The target is the Hpt protein from Paracoccus.

Target sequence: MLDWSRINELRGEVGDDEFQLILELFLDEVEGVIMRLSRRDALRLETDLHFLKGCASNLGFADFGDLCDACERKAAGGRPAEVDIESLLASYAASKRALMGRLDAALHPGRGGRRA

Starting minibinder sequence: SRRRLIRRIKRLVEKLFIRFRGDPDLRRLLSRARDFVDDVEAGRLTLSEARDFDDDFTDLYEEVYAESRDKERPPLLYYIVIPLIRGARRQLR

A model of the two together, with the target as the first chain:
Amino acid sequence: MLDWSRINELRGEVGDDEFQLILELFLDEVEGVIMRLSRRDALRLETDLHFLKGCASNLGFADFGDLCDACERKAAGGRPAEVDIESLLASYAASKRALMGRLDAALHPGRGGRRA
Amino acid sequence: SRRRLIRRIKRLVEKLFIRFRGDPDLRRLLSRARDFVDDVEAGRLTLSEARDFDDDFTDLYEEVYAESRDKERPPLLYYIVIPLIRGARRQLR
């Protein structure tokens, strides 16, 4: 799901406050690309999937990155209609939710009754 | 607010510039990003100029890393400054 070793490496490089801003800005850019995919803009499909694969690698979104790679190969292999946009959207949303849940628990211990 | 966001981004760029001062390629990119953020904060840019910078910075990034022996990009540096530029551009009138 997530590569916390890579996430924590970046956080250690820049500091917690800076990491939060970096993450917010980065996810905003990624979501702009995802919105383009959800509108089925086939002109940029392969390029957008390649970009999202790189983003997933940088964020440690391992499952999402694997899915982006598989979809990129389909688009590059002349099979763009086989790219499952709904699965891409769902995987990204799950990865972001997991990341934000862990970050929220770390920033606000005791809030919301989390058991972790 | 957007003025607080721009100040946070300016501080981030300054911290990155100091932290990576031993890397001439990153210093070149960060110096250019710092100039842009300063201009946005001061209200010295039109929307058209901000779009031109976004394109120019992307070209500079590719130039700096095009000849890298390892084409692995820094984890987030490129992806942070581009979203910042686009977000800051939305704050201009």
């Amino acid at each position: 799901m997530l590569d916390w070793s890579r996430i924590n490496e970046l956080r250690g490089e820049v500091g917690d406050d800076e990491f939060q801003l970096i993450l917010e800005l980065f996810l905003d850019e990624v979501e702009g690309v995802i919105m383009r995919l959800s509108r089925r803009d086939a002109l940029r499909l392969e390029t957008d999937l390649h970009f999202l694969k790189g983003c997933a690698s940088n964020l440690g979104f391992a499952d999402f990155g694997d899915l982006c790679d598989a979809c990129e190969r389909k688009a590059a292999g002349g099979r763009p209609a086989e790219v499952d946009i709904e699965s891409l959207l769902a995987s990204y949303a799950a990865s972001k939710r997991a990341l934000m849940g862990r970050l929220d628990a770390a920033l606000h211990p005791g809030r919301g009754g989390r058991r972790a | 607010s957007r003025r607080r966001l721009i100040r946070r981004i300016k501080r981030l760029v300054e911290k990155l510039f100091i932290r990576f001062r031993g890397d001439p390629d990153l210093r070149r990119l960060l110096s250019r990003a710092r100039d842009f953020v300063d201009d946005v904060e001061a209200g010295r840019l039109t929307l058209s100029e901000a779009r031109d910078f976004d394109d120019d910075f992307t070209d500079l990034y590719e130039e700096v890393y095009a000849e890298s022996r390892d084409k692995e990009r820094p984890p987030l540096l490129y992806y942070i400054v581009i979203p910042l530029i686009r977000g800051a551009r939305r704050q201009l009138r």

All structures and outcomes described here are computed predictions, and none rests on a measurement.

Trial 1 introduces Leu76Phe in binder helix 4, which is predicted to be highly advantageous. Leu76 lies against target Leu10 and Phe26, whereas Phe76 rests on target Arg6 and makes a backbone hydrogen bond to target Asn58. Binder Glu72 gains a salt bridge with target Arg6, and binder Ile82 and Leu84 reach target Phe51 and Leu25, respectively, although binder Arg19 loses a hydrogen bond. The larger ring may seat the whole helix more favorably. This variant becomes the working design.

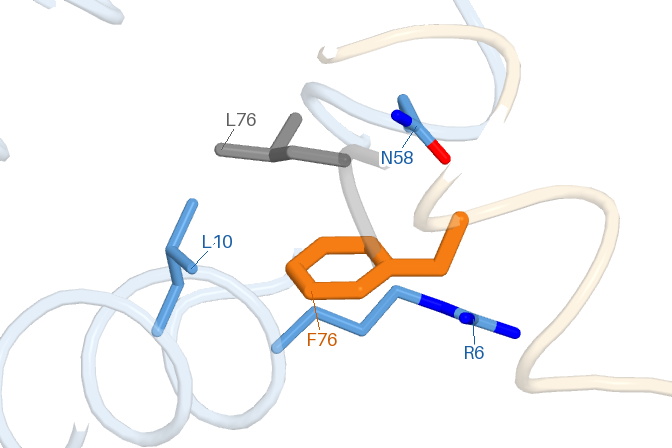
Leu76Phe with target Arg6, Leu10 and Asn58, the old binder overlaid on the new pose (old side chain gray, new side chain orange, target residues blue). The close-ups each come from a single predicted structure, whose polar contacts are dashed; the text counts only contacts that most of the models share.

In trial 2, Arg19Lys in helix 1 gives a poorer predicted binder. Lysine still touches target Glu13 but lacks the salt bridge that arginine makes with it, and helix 4 loses contacts with target Arg6, Leu25 and Phe51. Positive charge alone seems insufficient, perhaps because the longer reach and broad guanidinium group of arginine matter. Arg19 stays.

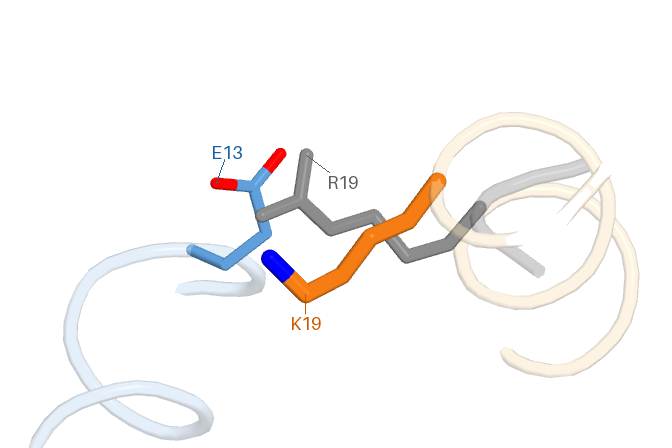
Arg19Lys beside target Glu13.

Trial 3 pairs Leu77Met with Arg89Thr, both in helix 4, and is predicted to be damaging. Neither position touches the target consistently, before or after. Binder Glu72, Tyr79 and Ile82 lose their respective contacts with target Arg6, Cys55 and Phe51, so any effect on the interface appears indirect. The working design is unchanged.

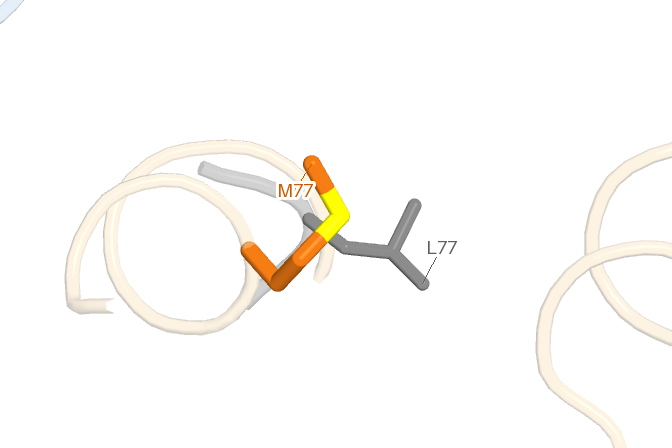
Leu77Met, with no target residue near enough to be drawn.

Pro83Ile, in trial 4, yields a poorer predicted binder. Isoleucine keeps this helix 4 position against target Leu25, Phe26 and Glu29 and extends to target Phe51, which binder Arg86 now also meets. However, binder Glu72 separates from target Arg6, and binder Leu84 from target Leu25. The extra local packing apparently brings no net benefit in this background, and the mutation is set aside.

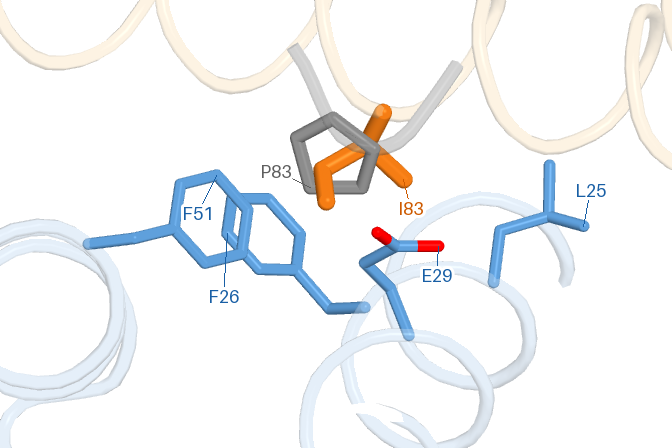
Pro83Ile among target Leu25, Phe26, Glu29 and Phe51.

Trial 5 tests Tyr79Glu in helix 4, a mutation predicted to be severely damaging. The tyrosine covers target Phe51, Gly54, Cys55 and Asn58, of which glutamate retains only Asn58. Nearby, binder Ile82 and Pro83 also lose contacts. The likely cost is the replacement of a broad aromatic ring by a charged group over a largely nonpolar patch. Tyr79 is retained.

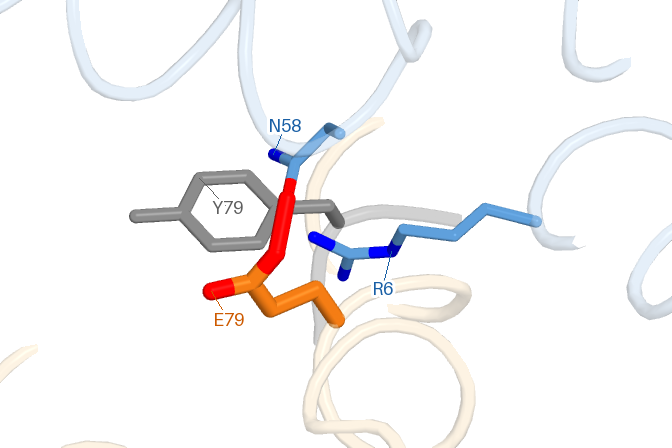
Tyr79Glu with target Arg6 and Asn58, the old binder overlaid on the new pose.

With Phe20His in helix 1, trial 6 produces a much poorer predicted binder. Phe20 has no stable target partner, while histidine forms a hydrogen bond to target Glu13. Meanwhile, binder Glu72 loses target Arg6 and binder Ile82 loses target Phe51. These changes do not readily explain so large a decline, and the variant is not adopted.

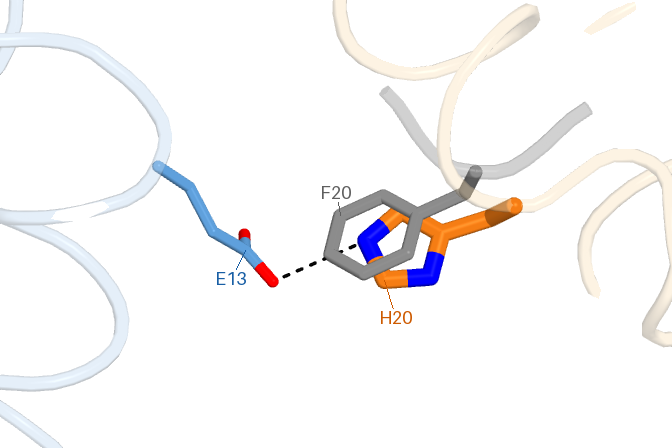
Phe20His next to target Glu13.

In trial 7, Leu84Phe is predicted to be strongly damaging. Leu84, in helix 4, sits against target Leu25, but the phenylalanine variant cannot be placed reliably on the target, so its contacts are unknown. One possibility is that the rigid ring is too bulky for the space that leucine occupies. The working design keeps Leu84.

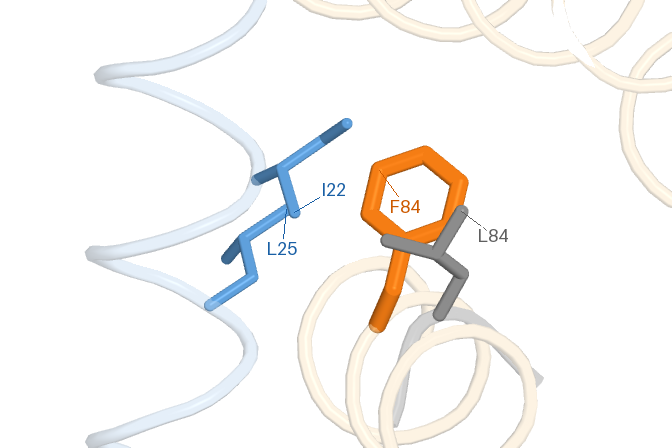
Leu84Phe with target Ile22 and Leu25.

Trial 8 reverses a charge in helix 4 with Arg73Asp, and the result is a far poorer predicted binder. Neither residue engages the target steadily. Binder Glu72 and Phe76 both lose hold of target Arg6, however, and Phe76 picks up target Glu13. The acidic side chain may disturb how this part of the helix sits, although no direct contact shows why. Arg73 remains.

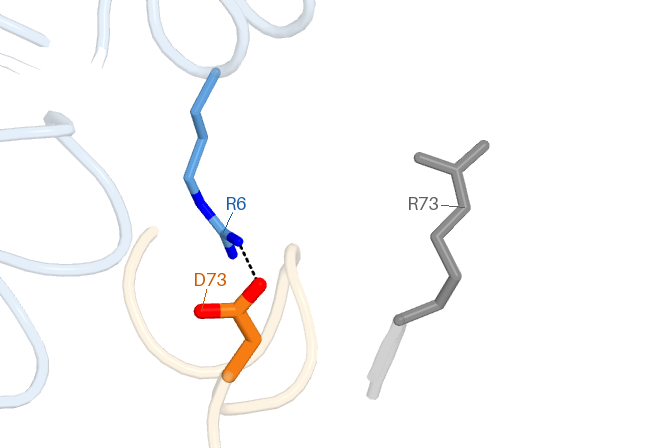
Arg73Asp with target Arg6, the old binder overlaid on the new pose.

Trial 9 combines Phe20His and Pro83Ile, and the pair is predicted to be advantageous even though each is unfavorable alone. His20 hydrogen-bonds to target Glu13, while Ile83 lies against target Leu25, Phe26 and Glu29, as proline does. Elsewhere, binder Arg8 gains a salt bridge with target Glu18, binder Arg19 bonds to the backbone of target Glu13, and binder Tyr61 meets target Phe51. Some contacts disappear, including the bridge from binder Glu72 to target Arg6, so its loss alone is unlikely to explain the earlier declines. Together, the mutations may let helices 1 and 4 settle in a way that neither permits singly. Both enter the working design.

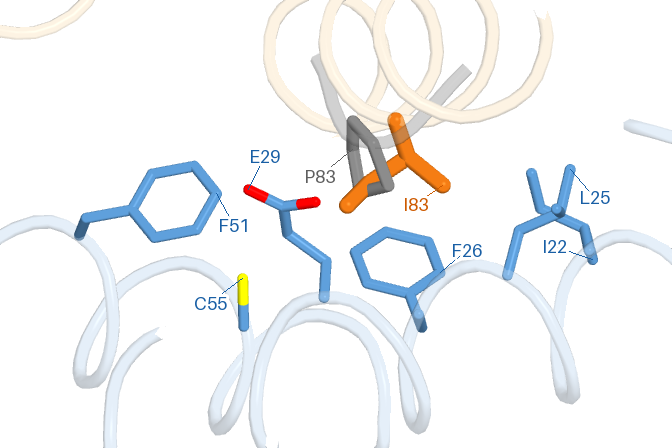
Pro83Ile with target Ile22, Leu25, Phe26, Glu29, Phe51 and Cys55.

Ile82Leu and Arg86Glu, made together in helix 4 in trial 10, are predicted to be very damaging. Leu82 only grazes target Phe51, against which Ile82 packs. Arg86 touches the same ring and forms a salt bridge with target Glu29, whereas Glu86 puts a negative charge beside that carboxylate. The bridge from binder Arg90 to target Asp28 also breaks. Repulsion and looser packing are both plausible causes, and the trial cannot separate them. Neither mutation is kept.

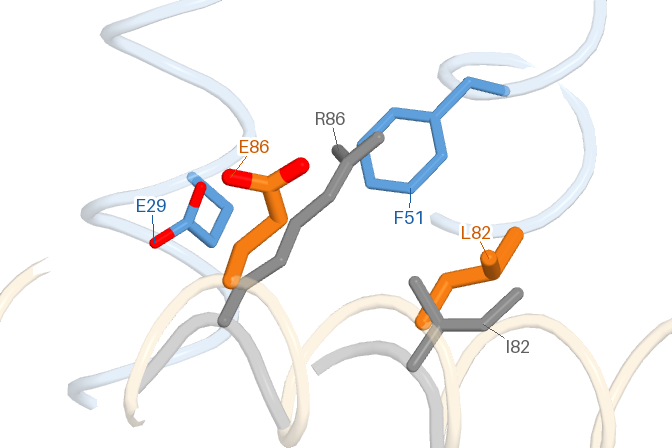
Arg86Glu and Ile82Leu with target Glu29 and Phe51.

Trial 11 applies Leu77Met and Arg89Thr to the current working design and gives a better predicted binder. In this background Leu77 touches target Glu13, while Met77 has no persistent partner, nor does either residue at position 89. Binder contacts with target Asp28, His50 and Phe51 are lost as well, so the contacts do not explain the improvement. The contrast with trial 3 indicates that the effect of the pair depends on the surrounding sequence. Both mutations are carried forward.

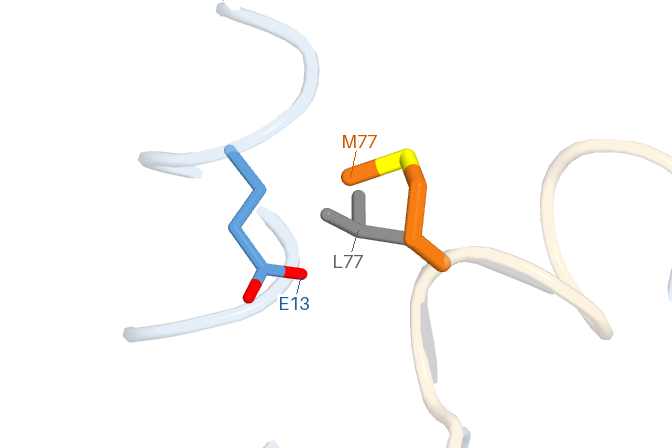
Leu77Met near target Glu13.

In trial 12, Ile9Glu in helix 1 makes for a much poorer predicted binder. Isoleucine rests on target Leu25, which glutamate scarcely reaches. The binder shifts on the target, with its Arg8 gaining a salt bridge to target Glu24 and its Phe76 leaving target Arg6 and Ser57. A carboxylate is probably ill suited to facing the nonpolar leucine. Ile9 is retained.

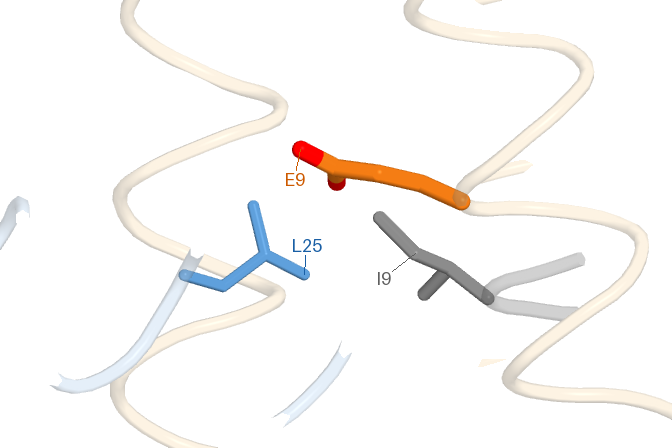
Ile9Glu beside target Leu25.

Trial 13 joins Ile9Met in helix 1 with Arg90His in helix 4, a combination predicted to be highly damaging. Methionine preserves the contact with target Leu25, but histidine gives up the salt bridge between Arg90 and target Glu29. Binder Phe76 also loses its backbone hydrogen bond to target Asn58, and binder Leu84 parts from target Ile22. The lost charge pair may matter, as may the greater flexibility of methionine, but neither is tested alone. Both mutations are dropped.

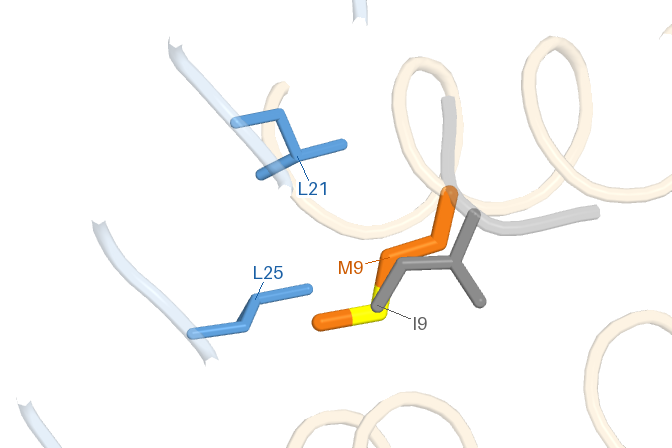
Ile9Met with target Leu21 and Leu25.

Gly87Glu, the helix 4 mutation of trial 14, is predicted to be severely damaging. Glycine only brushes target Leu25. Glutamate packs against it, while binder Ile9 loses its own contact with that leucine. New polar interactions from binder Lys15 and His20 to target Asp17 and Glu13 do not compensate. The absence of a side chain at position 87 may leave room for the target to approach closely, and Gly87 stays.

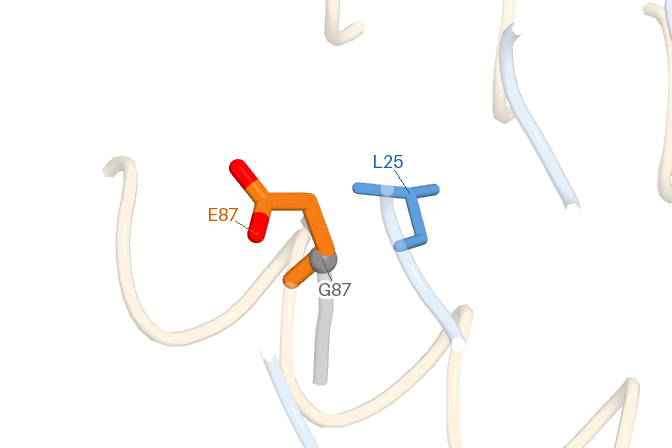
Gly87Glu next to target Leu25.

Trial 15 places Leu12Asn in helix 1, yielding a far poorer predicted binder. Leucine lies against target Val14 and Glu18, whereas asparagine makes only marginal contact with target Glu18 and Ile22. Binder Ile9 again comes away from target Leu25. A smaller, polar side chain presumably cannot sustain the nonpolar packing along this face of the helix. The working design keeps Leu12.

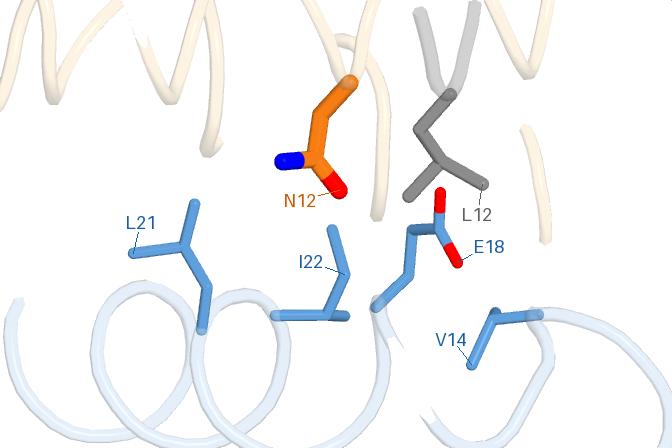
Leu12Asn among target Val14, Glu18, Leu21 and Ile22.

In trial 16, Pro74Val in helix 4 is predicted to be advantageous. Neither residue has a lasting target contact, and the gains appear on helix 1: binder Leu5 meets target Leu21, while binder Leu16 and Arg19 add packing and a salt bridge, respectively, with target Glu13. Binder Phe76 and Ile80 lose contact with target Ser57 and Phe26. Removing proline may relax the backbone and adjust the fit indirectly. Val74 joins the working design.

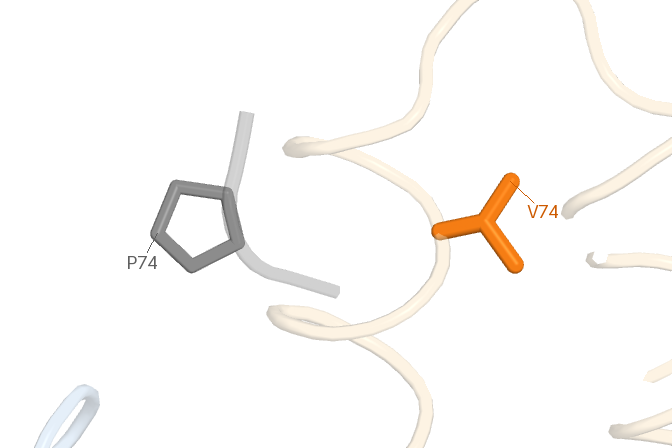
Pro74Val, the old binder overlaid on the new pose, with no target residue near enough to be drawn.

Trial 17 combines Arg19Val with Tyr79Gln and gives a much poorer predicted binder. Valine still touches target Glu13 but cannot reproduce the salt bridge of arginine or its hydrogen bonds to the backbone of target Gly12 and Glu13. Glutamine holds no steady contact where tyrosine covers target Phe26, Phe51 and Gly54. Both losses agree with trials 2 and 5, although their shares are unresolved. Neither mutation is adopted.

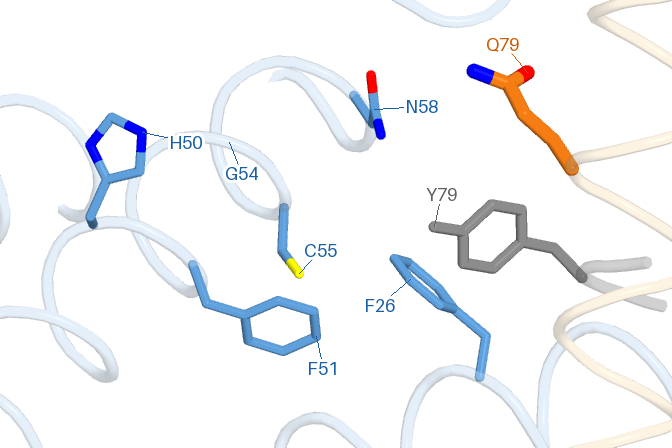
Tyr79Gln with target Phe26, His50, Phe51, Gly54, Cys55 and Asn58.

The best variant overall is that of trial 16, a far better predicted binder than the starting sequence. It carries Phe20His, Pro74Val, Leu76Phe, Leu77Met, Pro83Ile and Arg89Thr, and its interface is modelled with confidence.

Final minibinder sequence: SRRRLIRRIKRLVEKLFIRHRGDPDLRRLLSRARDFVDDVEAGRLTLSEARDFDDDFTDLYEEVYAESRDKERVPFMYYIVIILIRGATRQLR

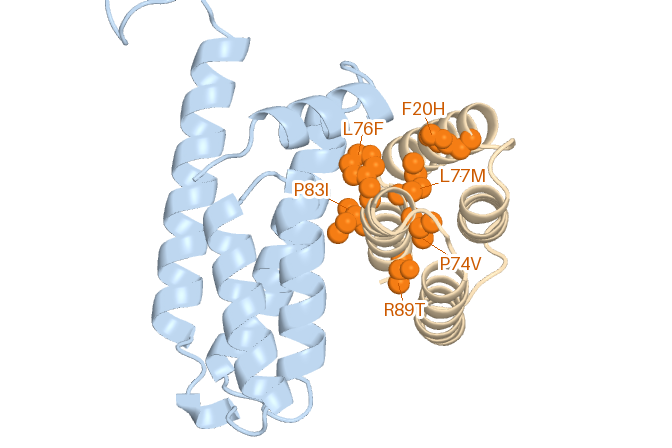
The whole final complex, with the target pale blue, the binder pale orange and the side chains that differ from the start as orange spheres.

Against this target, the predictions favor a nonpolar face built from binder helices 1 and 4. Aromatic residues are preferred at binder positions 76 and 79, with Phe76 among target Arg6, Glu9, Leu10, Glu13 and Asn58, and Tyr79 over target Phe26, Phe51 and Gly54. Aliphatic side chains complete the face: binder Ile9 and Ile83 at target Leu25, and binder Leu12, Ile80 and Leu84 at target Val14, Leu10 and Ile22, respectively. Around it, the models favor basic residues opposite the target's acids. Binder Arg19 pairs with target Glu13, where lysine is a poorer substitute, binder Arg8 and Lys15 with target Glu18 and Asp17, and binder Arg86 and Arg90 with target Glu29.

The predictions disfavor glutamate at binder positions 9, 79 and 87, asparagine at 12, aspartate at 73 and phenylalanine at 84. Removing the positive charge at 86 or 90 also looks unfavorable, though only paired mutations support this. Away from the contact surface, valine is preferred to proline at binder position 74. Binder His20 and Ile83 are favored together but not singly, and Met77 with Thr89 only once that pair is present.